Scientist: The target is an SCP2 domain-containing protein from Geomonas: MIEPMISEMEAAFCKGVFDKVTVFRFHLEQDTVTIAVGPDGYRVVRGATPEPVDCECSTSAAMFTKIWYDAYRPGLMDFLGGAIRCDNPLLLPGFLKAFGR

The starting nanobody, numbered sequentially rather than by an antibody scheme, is: QVQLVESGGGMVQPGGSLRLSCAASGFTFSSYSMSWVRRAPGKGPEWVSVINADGSYTSYADSVEGRFTISRDNAKNTLYLQMNSLKPEDTALYYCARINPVGEPGGLYWGQGTQVTVSS

In silico complex, binder last:
Amino acid sequence: MIEPMISEMEAAFCKGVFDKVTVFRFHLEQDTVTIAVGPDGYRVVRGATPEPVDCECSTSAAMFTKIWYDAYRPGLMDFLGGAIRCDNPLLLPGFLKAFGR
Amino acid sequence: QVQLVESGGGMVQPGGSLRLSCAASGFTFSSYSMSWVRRAPGKGPEWVSVINADGSYTSYADSVEGRFTISRDNAKNTLYLQMNSLKPEDTALYYCARINPVGEPGGLYWGQGTQVTVSS
Repeated sequence: MIEPMISEMEAAFCKGVFDKVTVFRFHLEQDTVTIAVGPDGYRVVRGATPEPVDCECSTSAAMFTKIWYDAYRPGLMDFLGGAIRCDNPLLLPGFLKAFGR
Repeated sequence: QVQLVESGGGMVQPGGSLRLSCAASGFTFSSYSMSWVRRAPGKGPEWVSVINADGSYTSYADSVEGRFTISRDNAKNTLYLQMNSLKPEDTALYYCARINPVGEPGGLYWGQGTQVTVSS
């Protein structure tokens, strides 16, 4: 499920959304991906890294598909209901913007 | 048991300032990311600001960035929101919220809220 997202990221990447390297970790059911987003580029590591990240999130494949492909933006009710969990949810809009979503 | 008690709300004129506080108990405050959430009249709740456990990283909704400052005092188990340059659209019930890490059960705990009203 993460491989289609990764394959789309290079062509969609937008410079300058983050002014410093900002690191995201996504748990998409059984898949984990760590993405460091900088002002001029990004880096993907499949799996978890030992370092803390700026934003760690967990959601289902279905919820992620809605966010990435259908422009769905989770509301606070989705967080309260557990459909998406995130320790720094206000970084998520920037991540999506950095990849054209 | 987790307990979050907000205070510092009130009525203020546009352009004014307020400082919200949240007293936390029943958990190790310094181990959790914290947030302010607000619910405007007739609207759903929205994120306002987030601060990580040691206070080294903060983030804000676009609508409040540059005007609001989140902070925490881990020695006093207290979360703060300094709100400057207040606008009528900031009128809402403001909640203090604890964000559980991905590996813990439960997602979000929040208090009873404190009312902020910005009007002439």

Colleague: All structures and binding outcomes here are computed predictions, not measurements.

Scientist: What does V102K+G106D do in the binder's CDR3 loop? Val102 rests against target Glu56, Cys57 and Ser58, and both it and Gly106 hydrogen-bond through their backbones to target Arg85.

Colleague: Predicted binding is much weaker, and no reliable pose emerges. The new charged side chains may be hard to accommodate, though their effects cannot be separated.

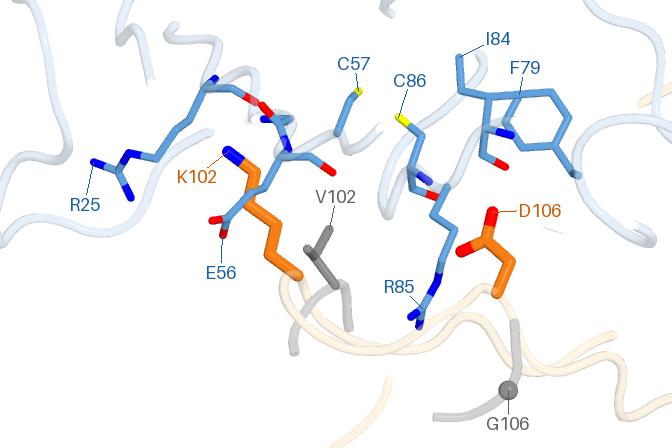
V102K+G106D is overlaid on the earlier pose near target Glu56, Cys57 and Arg85, with old side chains gray, new ones orange and target residues blue. Each close-up shows one of several predicted models, with close polar atoms joined by dashes; the text follows the consensus of the predictions, so the two can differ.

Scientist: And N100E+V102P, again from the start? Binder Asn100 also makes a backbone hydrogen bond to target Arg85.

Colleague: This design has weaker predicted binding, and its placement is uncertain. Proline removes a backbone NH and glutamate adds charge, so either could disturb the loop's fit around Arg85.

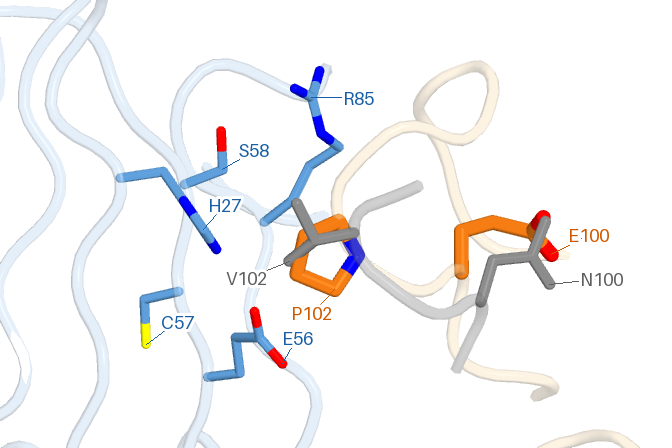
N100E+V102P is shown with target His27, Glu56, Cys57, Ser58 and Arg85.

Scientist: What about V102A alone, trimming the side chain that lies on the target's Glu56 to Ser58 strand?

Colleague: Predicted binding becomes much weaker, so the start remains the parent sequence. There is no dependable pose to inspect, but valine's branched, nonpolar bulk probably helps seat CDR3 against that strand.

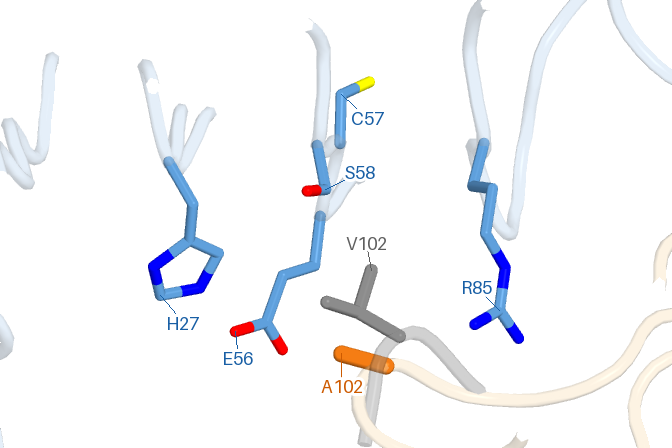
V102A is overlaid on the earlier pose beside target His27, Glu56, Cys57 and Ser58.

Scientist: How does V50I+G106A fare? Val50 in CDR2 touches target Pro89 and Leu90, while binder Gly106 has its backbone bond to Arg85.

Colleague: Predicted binding is stronger, and this becomes the parent sequence. Ile50 keeps the same partners, while Ala106 only grazes target Gly81, Gly82 and Arg85. The pose shifts, bringing binder Tyr57, Ala97 and Ile99 against target Leu90, Leu80 and Pro89, respectively. Binder Trp47 leaves target Phe79 and Pro89, and Pro101 loses its backbone bond to Arg85. Isoleucine may fill the nonpolar patch better, but neither substitution can be credited alone.

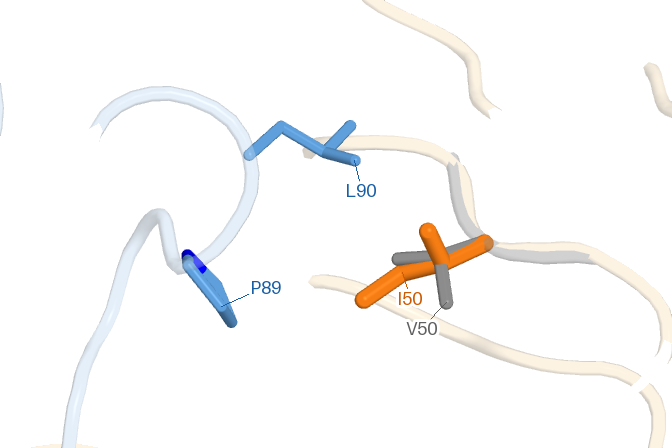
V50I is shown against target Pro89 and Leu90, with the old binder overlaid on the new pose.

Scientist: In that parent sequence, Pro101 of CDR3 lies against target Asp87. What happens with P101K?

Colleague: It strengthens predicted binding and is carried forward. Lys101 still touches Asp87. Binder Ile99 gains packing with target Phe79, and Asn100 with target Arg85, while Val102 loses its packing with Arg85. A less constrained backbone or a positive charge near the aspartate may help, although no salt bridge appears.

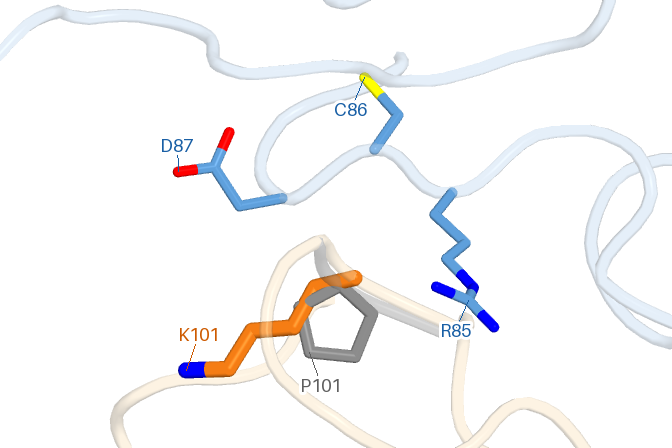
P101K is shown beside target Arg85, Cys86 and Asp87.

Scientist: What does I50N do where the binder's isoleucine meets target Pro89 and Leu90?

Colleague: Predicted binding weakens, so Ile50 stays. Asn50 reaches Leu90 but loses Pro89, although binder Ser59 now touches Leu90 too. A polar amide is probably a poorer match for this nonpolar surface.

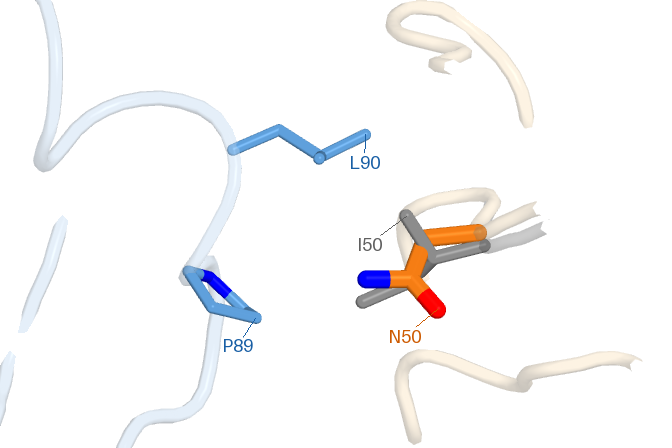
I50N is shown with target Pro89 and Leu90.

Scientist: And K101Q+E104W in CDR3? Lys101 contacts target Asp87, whereas Glu104 makes only light contact with target Arg85.

Colleague: The pair gives much weaker predicted binding and is set aside. No trustworthy pose shows why. Losing the charge near Asp87 could matter, as could fitting a bulky tryptophan into the loop.

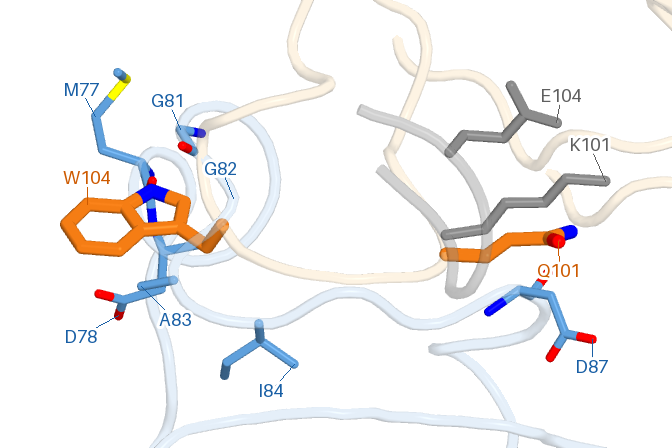
K101Q+E104W is overlaid on the earlier pose near target Met77, Gly81, Gly82 and Asp87.

Scientist: Leu108 in CDR3 leans on target Leu80. What comes of L108F?

Colleague: Predicted binding is about the same, and the parent sequence keeps leucine. Phe108 spreads across target Met77, Leu80 and Gly81. There seems to be room for a ring beside this helix, but little reward for covering more of it.

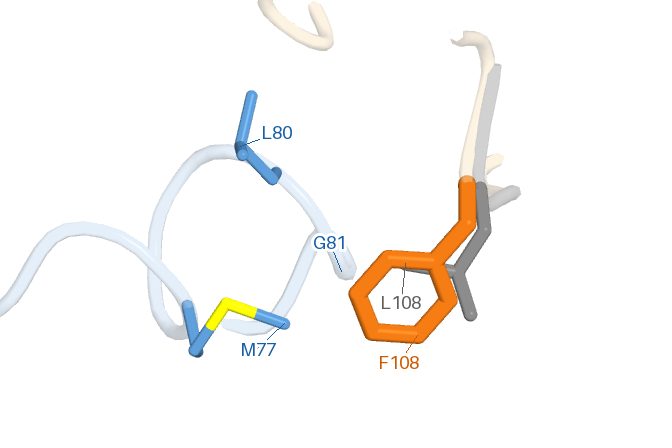
L108F is shown alongside target Met77, Leu80 and Gly81.

Scientist: What about N52L in CDR2, where Asn52 just brushes target Asn88 and Leu90?

Colleague: Binding is predicted to be weaker, so Asn52 remains. Leu52 makes fuller contact with both residues, and binder Ser59 picks up Leu90, so the contacts do not explain the loss. The site may prefer a polar side chain.

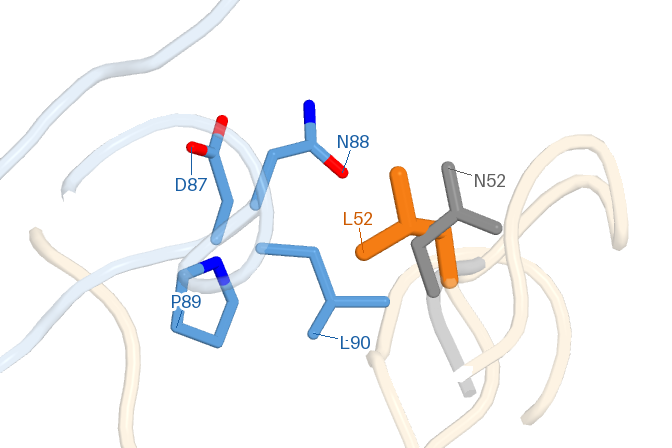
N52L is shown near target Asp87, Asn88, Pro89 and Leu90.

Scientist: Tyr57, also in CDR2, sits against target Leu90 and Leu91. How does Y57M compare?

Colleague: Predicted binding is stronger, and Met57 joins the parent sequence. It touches the same leucines, so no new partner accounts for the gain. A flexible, nonpolar chain may conform to them better than a rigid aromatic ring.

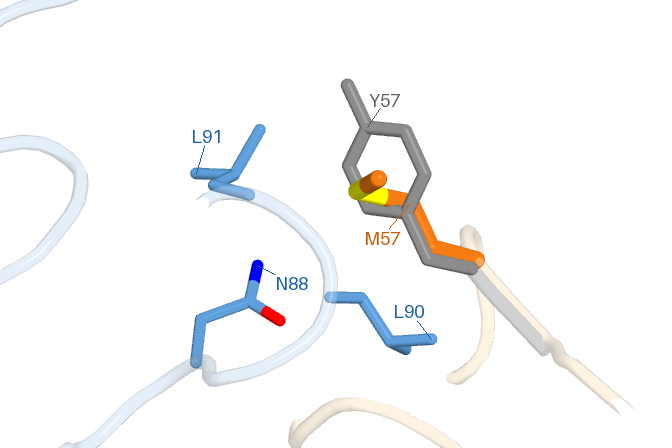
Y57M is shown with target Asn88, Leu90 and Leu91.

Scientist: What follows from A106S? That CDR3 alanine skims target Gly81, Gly82 and Arg85.

Colleague: Predicted binding is essentially unchanged, and Ala106 is retained. Ser106 has only faint contact with Gly82 and Arg85, which suggests the added hydroxyl finds little to do at this edge of the interface.

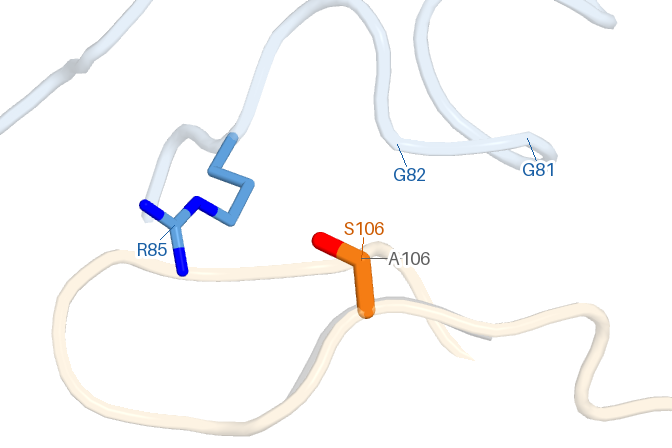
A106S is shown beside target Gly81, Gly82 and Arg85.

Scientist: In CDR1, Ser33 hydrogen-bonds to the backbone of target Asp87. What does S33G do?

Colleague: It weakens predicted binding and is not kept. Gly33 scarcely reaches Asp87, and binder Ile99 loses contact with target Phe79. The serine's hydrogen bond probably helps hold the neighboring loops in position.

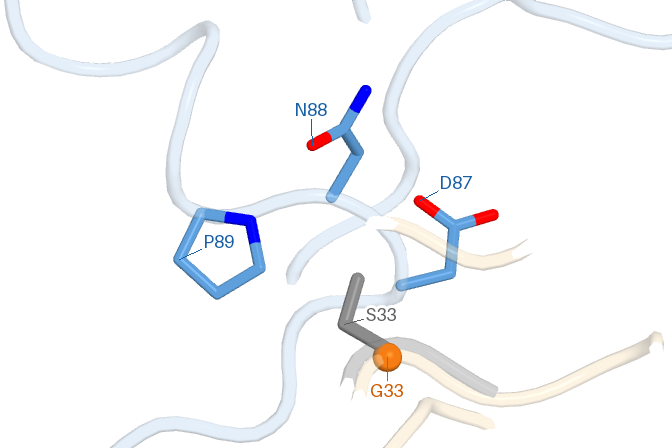
S33G is shown near target Asp87, Asn88 and Pro89.

Scientist: And L108I, moving the branch point of the binder side chain that touches target Leu80?

Colleague: Predicted binding holds roughly level, so the parent sequence stands. Ile108 only grazes target Met77, Leu80 and Gly81. Together with phenylalanine, this suggests that the exact shape of a nonpolar residue matters little here.

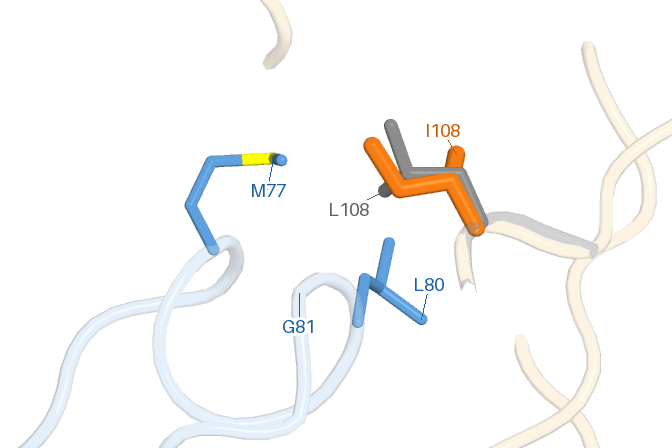
L108I is shown with target Met77, Leu80 and Gly81.

Scientist: How about M57L, where the binder's methionine covers target Leu90 and Leu91?

Colleague: There is little difference in predicted binding, and Met57 stays. Leu57 meets both leucines, while target Pro89 gains contact with binder Ser33 and loses it with Ile99. Either nonaromatic, hydrophobic side chain seems to suit this patch.

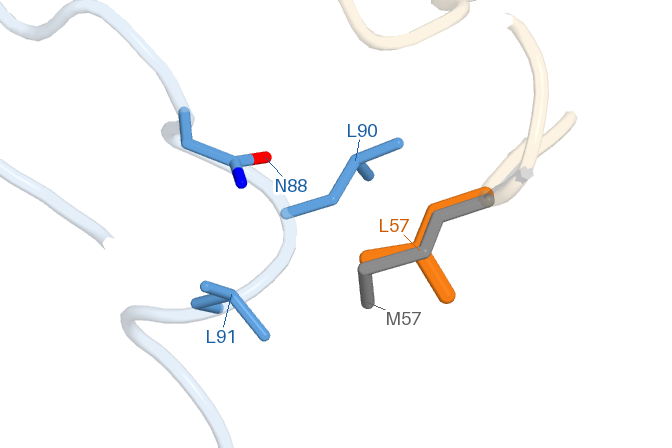
M57L is shown beside target Asn88, Leu90 and Leu91.

Scientist: What happens with S33K, replacing the binder serine that bonds to the backbone of target Asp87?

Colleague: Predicted binding is much weaker, so serine is retained. Lys33 does form a salt bridge with Asp87 and a hydrogen bond to the backbone of target Asp54, but the pose shifts. In the binder's framework, Pro45 gains target Leu76, and Trp47 gains Pro89 and Leu90. Meanwhile, binder Met57, Ala97 and Ile99 lose target Leu90, Leu80 and Phe79, respectively. Making room for the long lysine apparently costs more than the new interactions return.

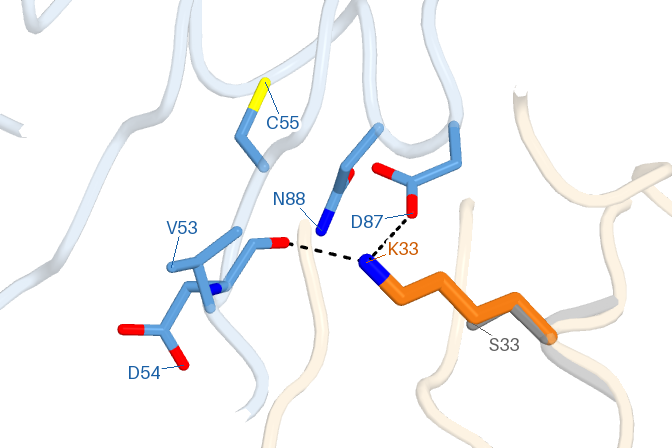
S33K is shown near target Asp54 and Asp87, with the old binder overlaid on the new pose.

Scientist: And I99M+K101Y in CDR3? Ile99 nestles against target Phe79 and Pro89, and Lys101 against target Asp87.

Colleague: Much weaker binding is predicted, and neither substitution is kept. Met99 holds Phe79 but trades Pro89 for target Leu80. Tyr101 touches target Cys86 and Asp87 and hydrogen-bonds to the latter's backbone. Losing isoleucine's branched shape or lysine's charge could be responsible, but this design cannot tell them apart.

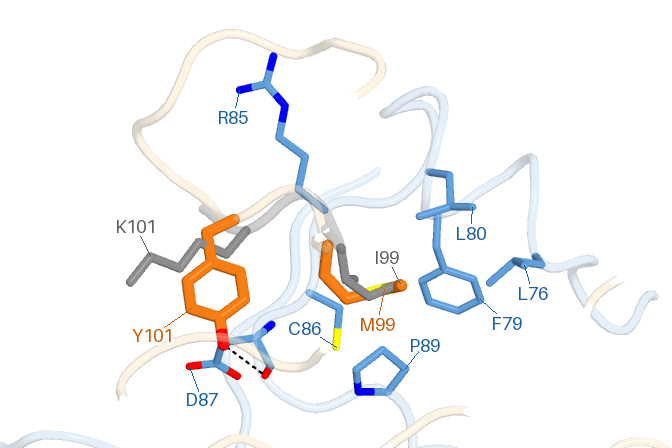
I99M+K101Y is shown with target Phe79, Leu80, Cys86, Asp87 and Pro89.

Scientist: Which design ranks highest overall?

Colleague: The one carrying V50I+Y57M+P101K+G106A, which has a confidently modelled interface and much stronger predicted binding than the start: QVQLVESGGGMVQPGGSLRLSCAASGFTFSSYSMSWVRRAPGKGPEWVSIINADGSMTSYADSVEGRFTISRDNAKNTLYLQMNSLKPEDTALYYCARINKVGEPAGLYWGQGTQVTVSS

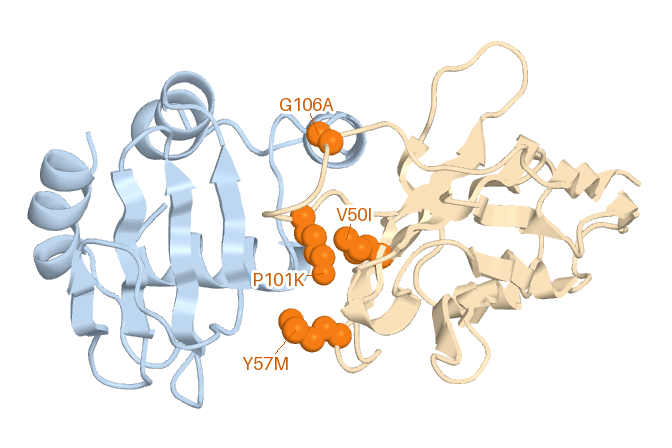
The whole final complex is shown with the target pale blue, the binder pale orange and side chains that differ from the start as orange spheres.

Scientist: So what does this target want from a binder?

Colleague: The predictions favor nonpolar side chains against its helices. Binder Ile50 and Met57 cover the target's Pro89, Leu90 and Leu91 patch, with leucine serving about as well at 57. Ile99 spans target Phe79 and Pro89. Binder Val37 and Trp47 meet target Leu76, while Ala97, Leu108 and Trp110 gather around target Leu80.

Along the target's strands and loops, they favor a close fit with hydrogen bonds. Binder Val102 lies against target His27 and Glu56 to Ser58, and the small Ser33 bonds to the Asp87 backbone. Binder Asn100 bonds to the backbone of target Phe79, Leu80 and Cys86, and the Glu104 backbone to target Arg85. Lysine is preferred to proline at binder position 101, while 106 accepts alanine or serine, and 108 accepts leucine, isoleucine or phenylalanine.

In the binder, the predictions argue against shrinking Val102, or placing asparagine at 50, leucine at 52, or glycine or lysine at 33. Added contacts, even a salt bridge, need not strengthen predicted binding, particularly when existing nonpolar packing is displaced.